A binder for this site on the TerB family tellurite resistance protein from Myxococcota faces a mixed chemical problem: greasy side chains lie among charged groups and exposed loop backbone, and covering the former risks taking water away from the latter.

Target sequence: MKALNRQVFLALATVAWADGQLAPDERDGILQAARSAGFDDADVDALSKSIEAPVSLSSLDLRKLSALDRVFVYAMAEWLARIDNQLDPKEQVALDELGAFLMLSERVRTKARDAVQEIARLPTGNRPDRFDLVGLRSLLEQRM

Starting minibinder: MSREERLEEYYRRLLRALEKAIFSLQNLYLDAKERFGEEGAKDVGRAYEEALERAAEIQERLYEAEERRRRRQ

A model of the two together, with the target as the first chain:
């Protein structure tokens, strides 16, 4: 069975590397999200190696991302950037660049951000190991 | 300007045109879903998906053309 799409998690890494570093919380968050999406140990290990250095947006294969996948990627990046309740200006720039690269309008980006905030308000919803990825994708599919 | 540079510029212009169309389709899709539900928005949704796929193909062609030019420099 093929993992849903490693491109999603590579895209998250582009934002996580925005300040020139990959914080342990962000690295663990990306890898935990991949496991929740059904990546096996080999796929998680390969992803871990791929994100040990900054990831370029131009290296992503957009053909593997549906419209819903793109919105989901953006939403997860919004969540990841705010995981410690701080939105670094460099992370905001990276989010803007990601949104433009995915060809998401400001209206779509705002809806994605609102959906993340709804899910994050749930008990422990801002923790990487408890963030409801399935719920987020369902909510985006309903509203996007 | 070389032929490859002219091709790259053509792809960039095409991508800009597709981006405008995609943003219009995104807005129309969201409006249609709200007003008519998922089934009522399916034609716009299909057009939106197809436009994204086409843009992704052109982005790849542009990237490949830029890589070929860099390797010759």
């Amino acid at each position: 069975m093929k993992a849903l799409n490693r491109q999603v998690f590579l895209a998250l890494a582009t934002v996580a590397w925005a300040d020139g570093q990959l914080a342990p919380d962000e690295r663990d968050g990306i890898l935990q999200a991949a496991r929740s999406a059904g990546f096996d140990d080999a796929d998680v290990d390969a992803l871990s190696k791929s994100i040990e250095a900054p990831v370029s947006l131009s290296s992503l294969d957009l053909r593997k991302l549906s419209a819903l996948d793109r919105v989901f990627v953006y939403a997860m990046a919004e969540w990841l950037a705010r995981i410690d309740n701080q939105l670094d200006p460099k992370e905001q720039v990276a989010l803007d660049e990601l949104g433009a690269f995915l060809m998401l309008s400001e209206r779509v980006r705002t809806k994605a951000r609102d959906a993340v905030q709804e899910i994050a308000r749930l008990p422990t919803g801002n923790r990487p190991d408890r963030f409801d990825l399935v719920g987020l994708r369902s909510l985006l599919e309903q509203r996007m | 300007m070389s032929r490859e540079e002219r091709l790259e510029e053509y792809y960039r212009r095409l991508l800009r045109a597709l981006e405008k169309a995609i943003f219009s389709l995104q807005n129309l899709y969201l409006d249609a879903k709200e007003r008519f539900g998922e089934e009522g928005a399916k034609d716009v949704g299909r057009a939106y998906e197809e436009a994204l796929e086409r843009a992704a193909e052109i982005q790849e062609r542009l990237y490949e053309a830029e890589e070929r030019r860099r390797r010759r420099q």

Every structure and every effect on binding described here comes from computation, not experiment. Each variant is made from the parent sequence, the best design so far, and its mutations carry forward only if it improves on that parent.

## Variant 1

Q: Does Glu19Asn/Gln26Asn/Leu30Ala improve predicted binding?

A: No, it makes it much worse. In the parent's first helix, Glu19 rests against target Met103, Gln26 hydrogen-bonds to target Met103 and Ser105, and Leu30 touches target Arg107, Lys111 and Met144. Shorter side chains may not reach these partners, but the variant cannot be placed reliably.

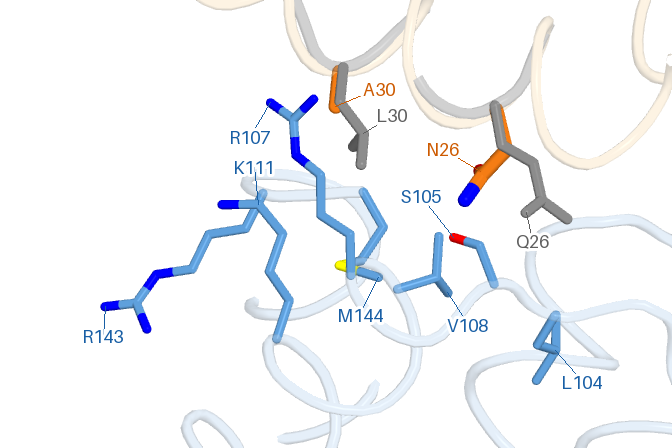
Gln26Asn and Leu30Ala overlaid on the parent's pose near target Ser105, Arg107 and Met144, with old side chains gray, new ones orange and target residues blue. Dashes in these pictures mark polar contacts in a single prediction; the text goes by what most predictions agree on, which may be fewer bonds.

## Variant 2

Q: Up, down or flat: where does Leu15Phe/Gln26Ala/Glu34Gln send predicted binding?

A: Sharply down. Binder Leu15 and Glu34 only graze the target, whereas alanine removes the hydrogen-bonding amide of Gln26. That loss is a plausible cause, although no dependable pose emerges.

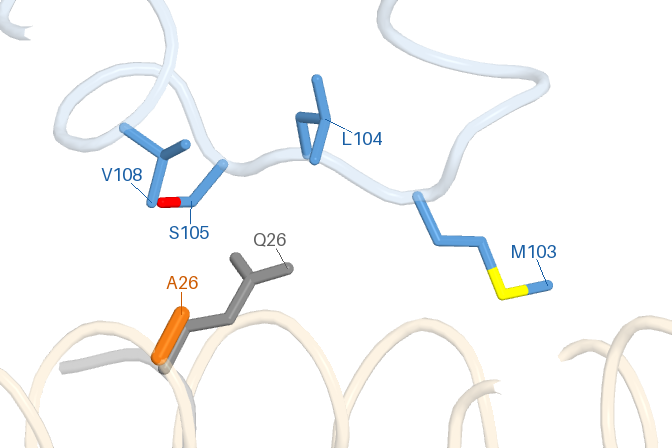
Gln26Ala overlaid on the parent's pose beside target Met103, Ser105 and Val108.

## Variant 3

Q: How would you characterise the modelled outcome of Ile22Ala/Asp31Gln/Ala56Leu?

A: Greatly impaired binding. Binder position 22 leaves target Met103, and position 31 loses its salt bridge to target Arg107. The binder docks differently, with Leu56 against target Ala67, Val71, Val108 and Met144, where Ala56 meets target Leu62 and Arg63 in the parent.

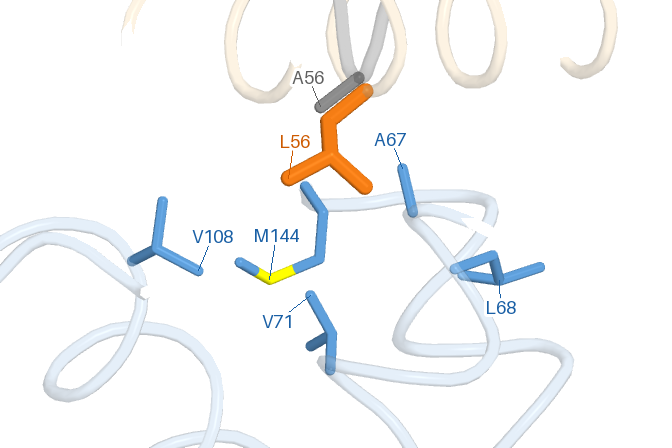
Ala56Leu near target Ala67, Val71 and Met144, with the parent overlaid on the new pose.

## Variant 4

Q: Would you expect Tyr48His/Glu49Pro/Leu52Phe to give a stronger or weaker binder?

A: Much weaker, by prediction. All three original residues touch target Ala67, and Glu49 hydrogen-bonds to its backbone. Proline lacks a backbone NH and may distort the binder's second helix, but the new contacts are uncertain.

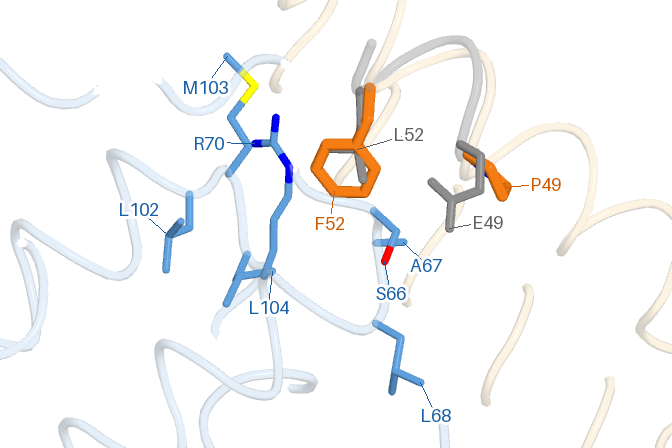
Leu52Phe and Glu49Pro near target Ala67, Arg70 and Met103.

## Variant 5

Q: How does Glu19Arg/Asn27Asp/Ala56Met rank against the parent in predicted binding?

A: Far above it, so this becomes the parent sequence. Binder Arg19 hydrogen-bonds to the backbone of target Ala100, Asp27 bonds to target Ser105 beside positive Arg107, and flexible Met56 lies against target Leu62 and Arg70. Unchanged Gln59 gains a hydrogen bond to the backbone of target Phe101, while binder Tyr29 and Leu30 lose some packing. The new bonds probably help, but no mutation can be credited alone.

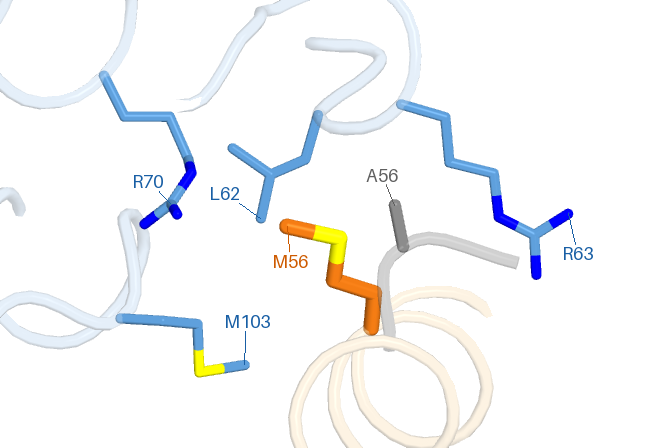
Ala56Met among target Leu62, Arg63, Arg70 and Met103.

## Variant 6

Q: Does Phe23Ile/Asp31Asn/Tyr63Trp improve modelled binding?

A: No, it is far worse. Binder Phe23 covers target Met103, Leu104 and Ser105, but isoleucine reaches only Ser105. Neutral Asn31 trades the salt bridge with target Arg107 for a hydrogen bond. Binder Trp63 keeps tyrosine's partners, although nearby Gln59 loses its backbone bond.

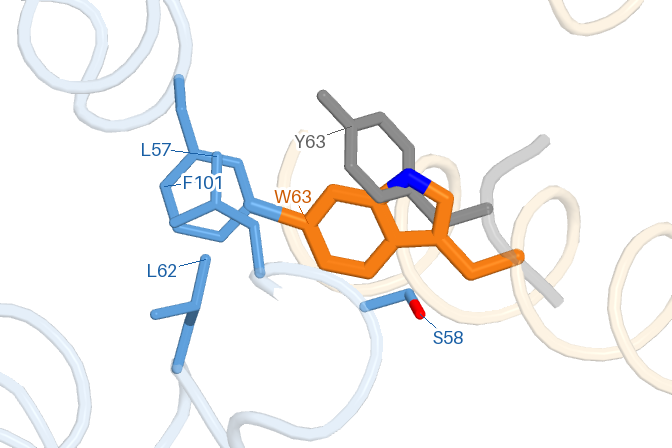
Tyr63Trp beside target Leu57, Ser58 and Phe101.

## Variant 7

Q: Is predicted binding up, down or flat with Arg19Gln/Gln26Lys/Met56Ile?

A: Far down. The variant has no reliable pose, so explanations are tentative. Binder Gln19 may fall short of target Ala100, Lys26 cannot both donate and accept hydrogen bonds as glutamine can, and branched Ile56 may fit poorly against target Leu62.

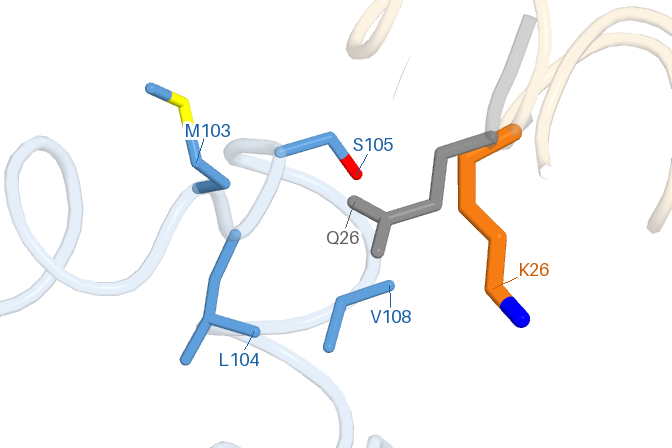
Gln26Lys beside target Met103, Ser105 and Val108.

## Variant 8

Q: What is the computed outcome of Asp27Ser/Glu67Asp?

A: Severely impaired binding. Binder Ser27 hydrogen-bonds to target Arg107 instead of Ser105, and the shorter Asp67 loses the hydrogen bond to target Ser58. The replacement bonds apparently fail to compensate, perhaps because serine offers arginine no opposite charge.

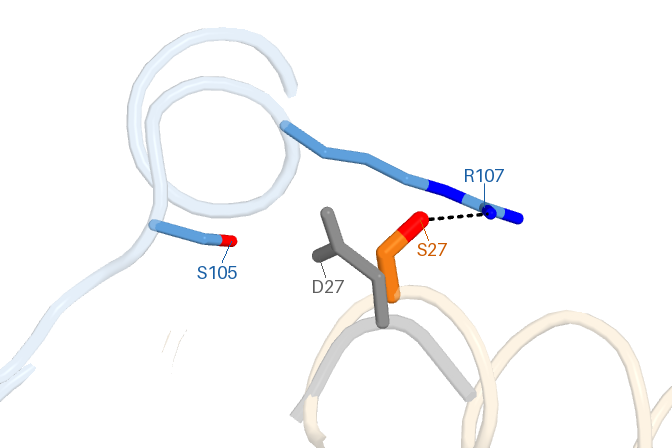
Asp27Ser beside target Ser105 and Arg107.

## Variant 9

Q: Is Phe23Val/Asp27Glu/Leu52Trp predicted to make a stronger or weaker binder?

A: Much weaker. Binder Val23 misses target Leu104, Glu27 loses the hydrogen bond to target Ser105, and bulky Trp52 reaches target Arg70. The pose shifts, separating Arg19 from target Ala100 and breaking the salt bridge from Asp31 to target Arg107.

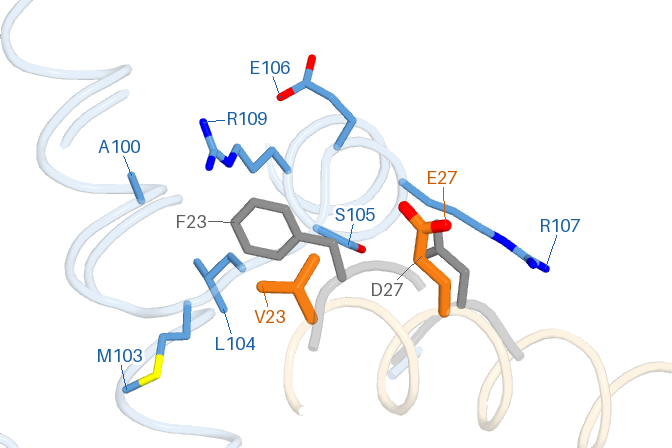
Phe23Val and Asp27Glu near target Met103, Ser105 and Arg107.

## Variant 10

Q: Where does Phe23Leu/Asp31Glu/Leu52Tyr rank in predicted binding?

A: Far below the parent. Binder Leu23 retains phenylalanine's partners and Tyr52 adds target Arg70, but binder Met56 loses that arginine and Arg19 leaves target Ala100. Glu31 keeps its charge yet only brushes target Arg107, suggesting that geometry matters as well.

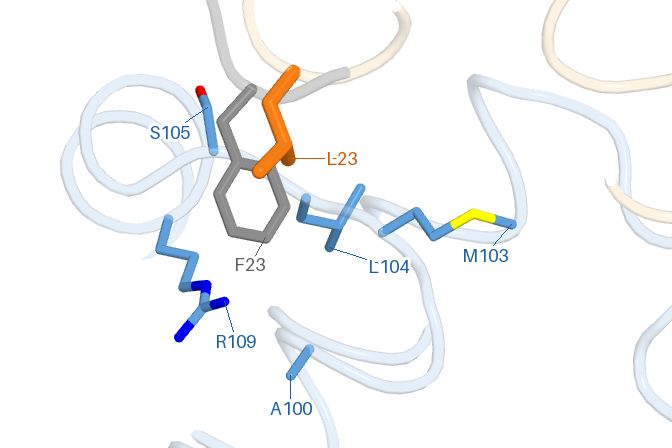
Phe23Leu against target Met103, Leu104 and Ser105.

## Variant 11

Q: Does Asp27Ser/Leu52Val/Glu57Arg improve computed binding?

A: No, it makes it worse. Binder Ser27 again gives up the bond to target Ser105, while Val52 still touches target Met103. Arg57 brings positive charge close to target Arg63, probably adding repulsion.

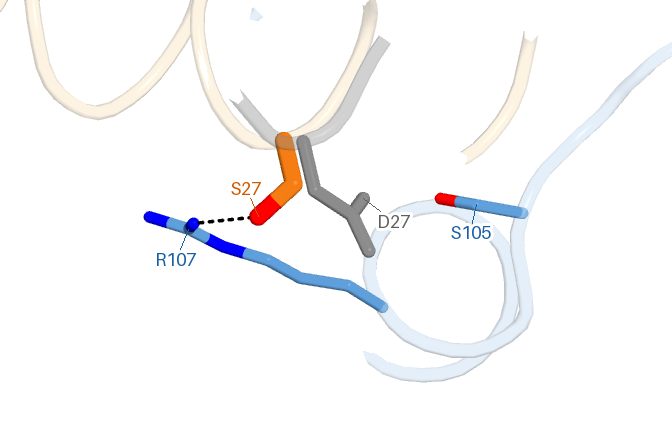
Asp27Ser near target Ser105 and Arg107.

## Variant 12

Q: Up, down or flat: how does Glu57Tyr/Gln59Ile affect predicted binding?

A: Steeply down. Binder position 57 hardly meets the target either way. Ile59 has no amide to bond with the backbone of target Phe101 and loses the packing there too, which seems the likelier cause. Binder Gln26 also loses a bond to target Ser105.

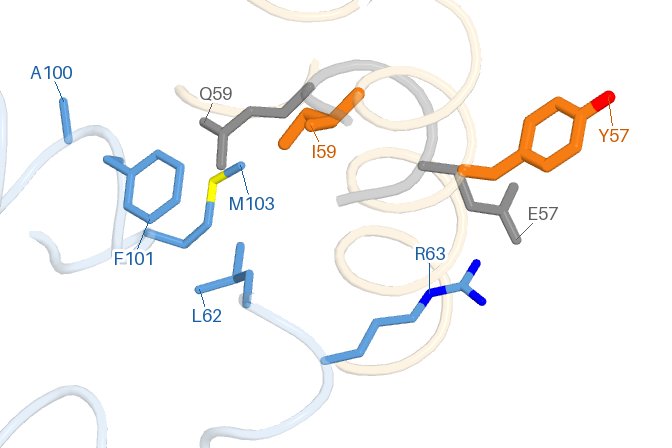
Gln59Ile and Glu57Tyr near target Arg63, Phe101 and Met103.

## Variant 13

Q: How would you describe the modelled effect of Arg19His/Tyr63Arg?

A: Greatly impaired binding. The shorter His19 touches target Met103 instead of bonding to Ala100. The binder's new arginine keeps target Ser58 but loses Leu57 and Phe101, hydrophobic neighbours presumably better suited to a ring. Binder Gln59 also loses its backbone bond.

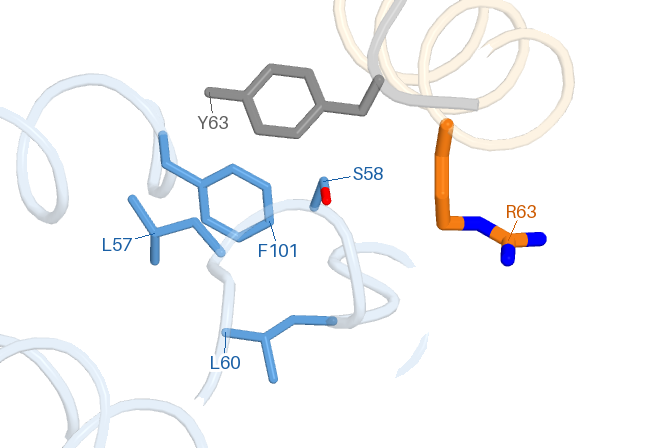
Tyr63Arg beside target Leu57, Ser58 and Phe101.

## Variant 14

Q: With Asp31Lys/Gln59Arg, would you call the binder stronger or weaker?

A: Far weaker, as modelled. Reversing the charge at binder position 31 removes the salt bridge to target Arg107. Arg59 still touches target Phe101 but makes no hydrogen bond to its backbone, and binder Arg19 loses target Ala100.

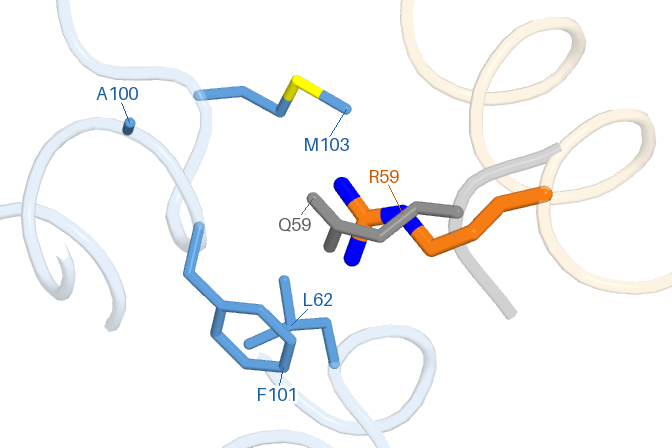
Gln59Arg near target Ala100, Phe101 and Met103.

## Variant 15

Q: How should Asp27Glu/Asp31Asn/Glu60Asp rank in predicted binding?

A: Far below the parent. Target Arg107 gains salt bridges from binder Glu27 and Glu34, but has only a hydrogen bond from Asn31. Glu27 loses target Ser105, and Asp60, while still paired with target Arg63, sits near negative target Asp61. Added salt bridges apparently cannot offset these changes.

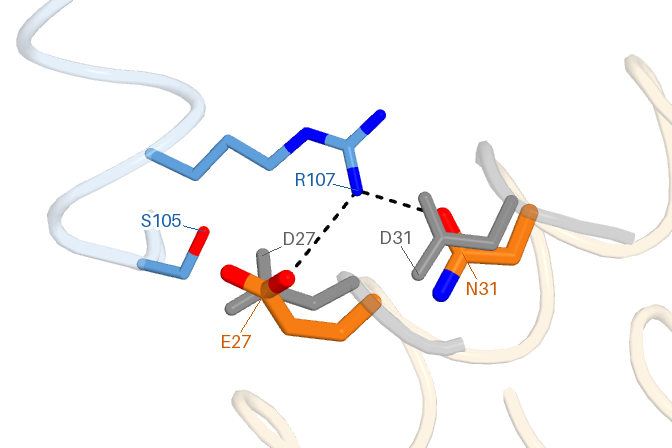
Asp27Glu and Asp31Asn beside target Ser105 and Arg107.

## Variant 16

Q: Does Leu62Tyr/Tyr63Phe improve predicted binding?

A: Yes, and this becomes the parent sequence. Binder position 62 makes no lasting target contact before or after. Phe63 keeps target Ser58 and Phe101 but loses Leu57. Dropping the hydroxyl may make the ring easier to bury, though the contacts do not explain the gain and neither mutation is tested alone.

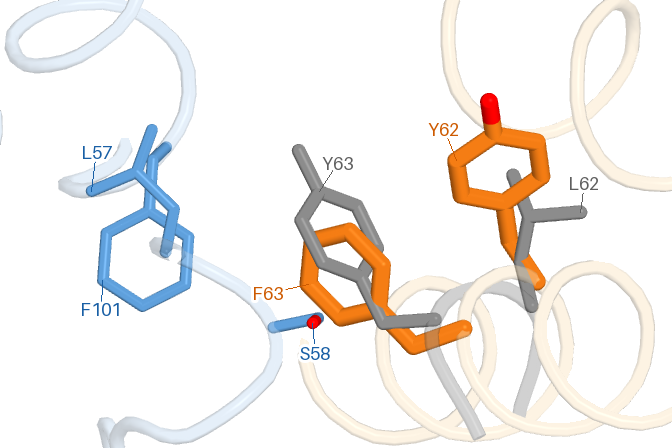
Tyr63Phe and Leu62Tyr, shown with target Leu57, Ser58 and Phe101.

## Variant 17

Q: Does modelled binding go up, go down or stay flat with Leu30Gln/Met56Leu?

A: Down. Binder Gln30 turns a glancing contact into a hydrogen bond with target Lys111. Leu56 keeps target Leu62 but exchanges Arg70 for Met103. Methionine's longer, unbranched chain may fit better, and a new hydrogen bond need not repay the cost of displacing water.

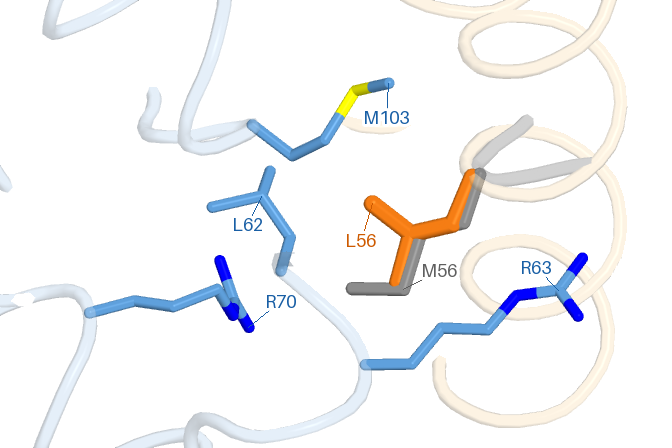
Met56Leu among target Leu62, Arg70 and Met103.

## Variant 18

Q: What is the predicted outcome of Lys20Leu/Arg35Ala/Phe63Ile?

A: Impaired binding. Binder positions 20 and 35 have no persistent target partners either way. Ile63 retains target Ser58 but loses Phe101, suggesting that contact between the rings is useful, although indirect effects of the other mutations remain possible.

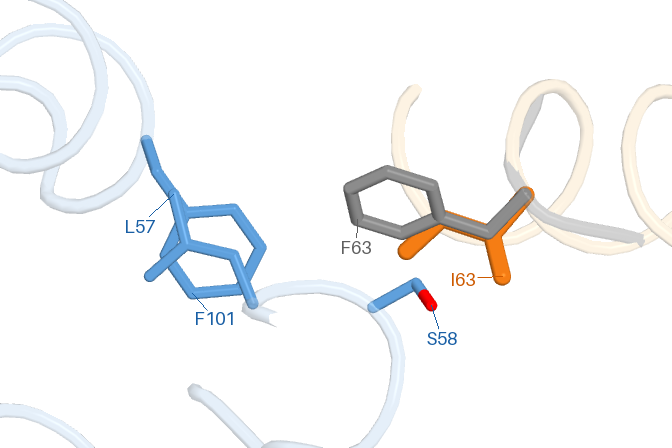
Phe63Ile beside target Leu57, Ser58 and Phe101.

## What this target wants

The best design is variant 16, which carries Glu19Arg, Asn27Asp, Ala56Met, Leu62Tyr and Tyr63Phe. Its interface is confidently modelled, and its predicted binding is far better than that of the starting design.

Final sequence: MSREERLEEYYRRLLRALRKAIFSLQDLYLDAKERFGEEGAKDVGRAYEEALERAMEIQERYFEAEERRRRRQ

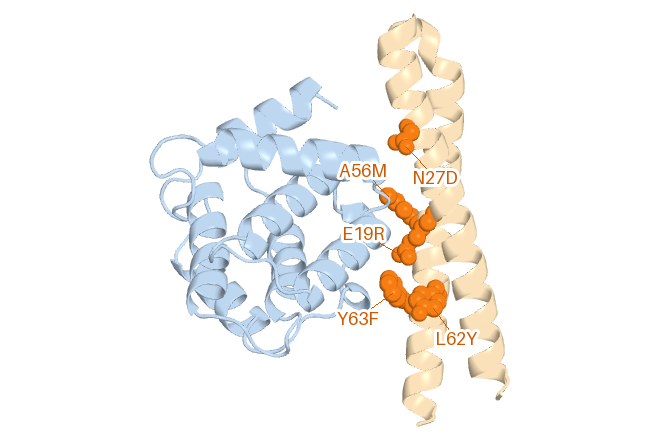
The final complex, with the target pale blue, the binder pale orange and side chains that differ from the start as orange spheres.

On the binder's first helix, the predictions favor a long hydrogen-bond donor, Arg19, at target Ala100, with aromatic Phe23 and the Gln26 amide along the target's Met103 to Ser105 loop. Short acids, Asp27 and Asp31, suit target Ser105 and Arg107.

On the second helix, they favor aliphatic Leu52 and Ala55 against target Met103, flexible Met56 against target Leu62 and Arg70, and acidic Glu60 opposite target Arg63. Target Phe101 takes both a backbone hydrogen bond from binder Gln59 and ring contact from Phe63.

The predictions disfavor variants that replace the glutamines at binder positions 26 and 59, shrink Phe23, lengthen or neutralise the two aspartates, enlarge Leu52, put proline in a helix, or bring positive charge near the target's arginines. Because every variant combines mutations, these preferences for individual positions remain inferences.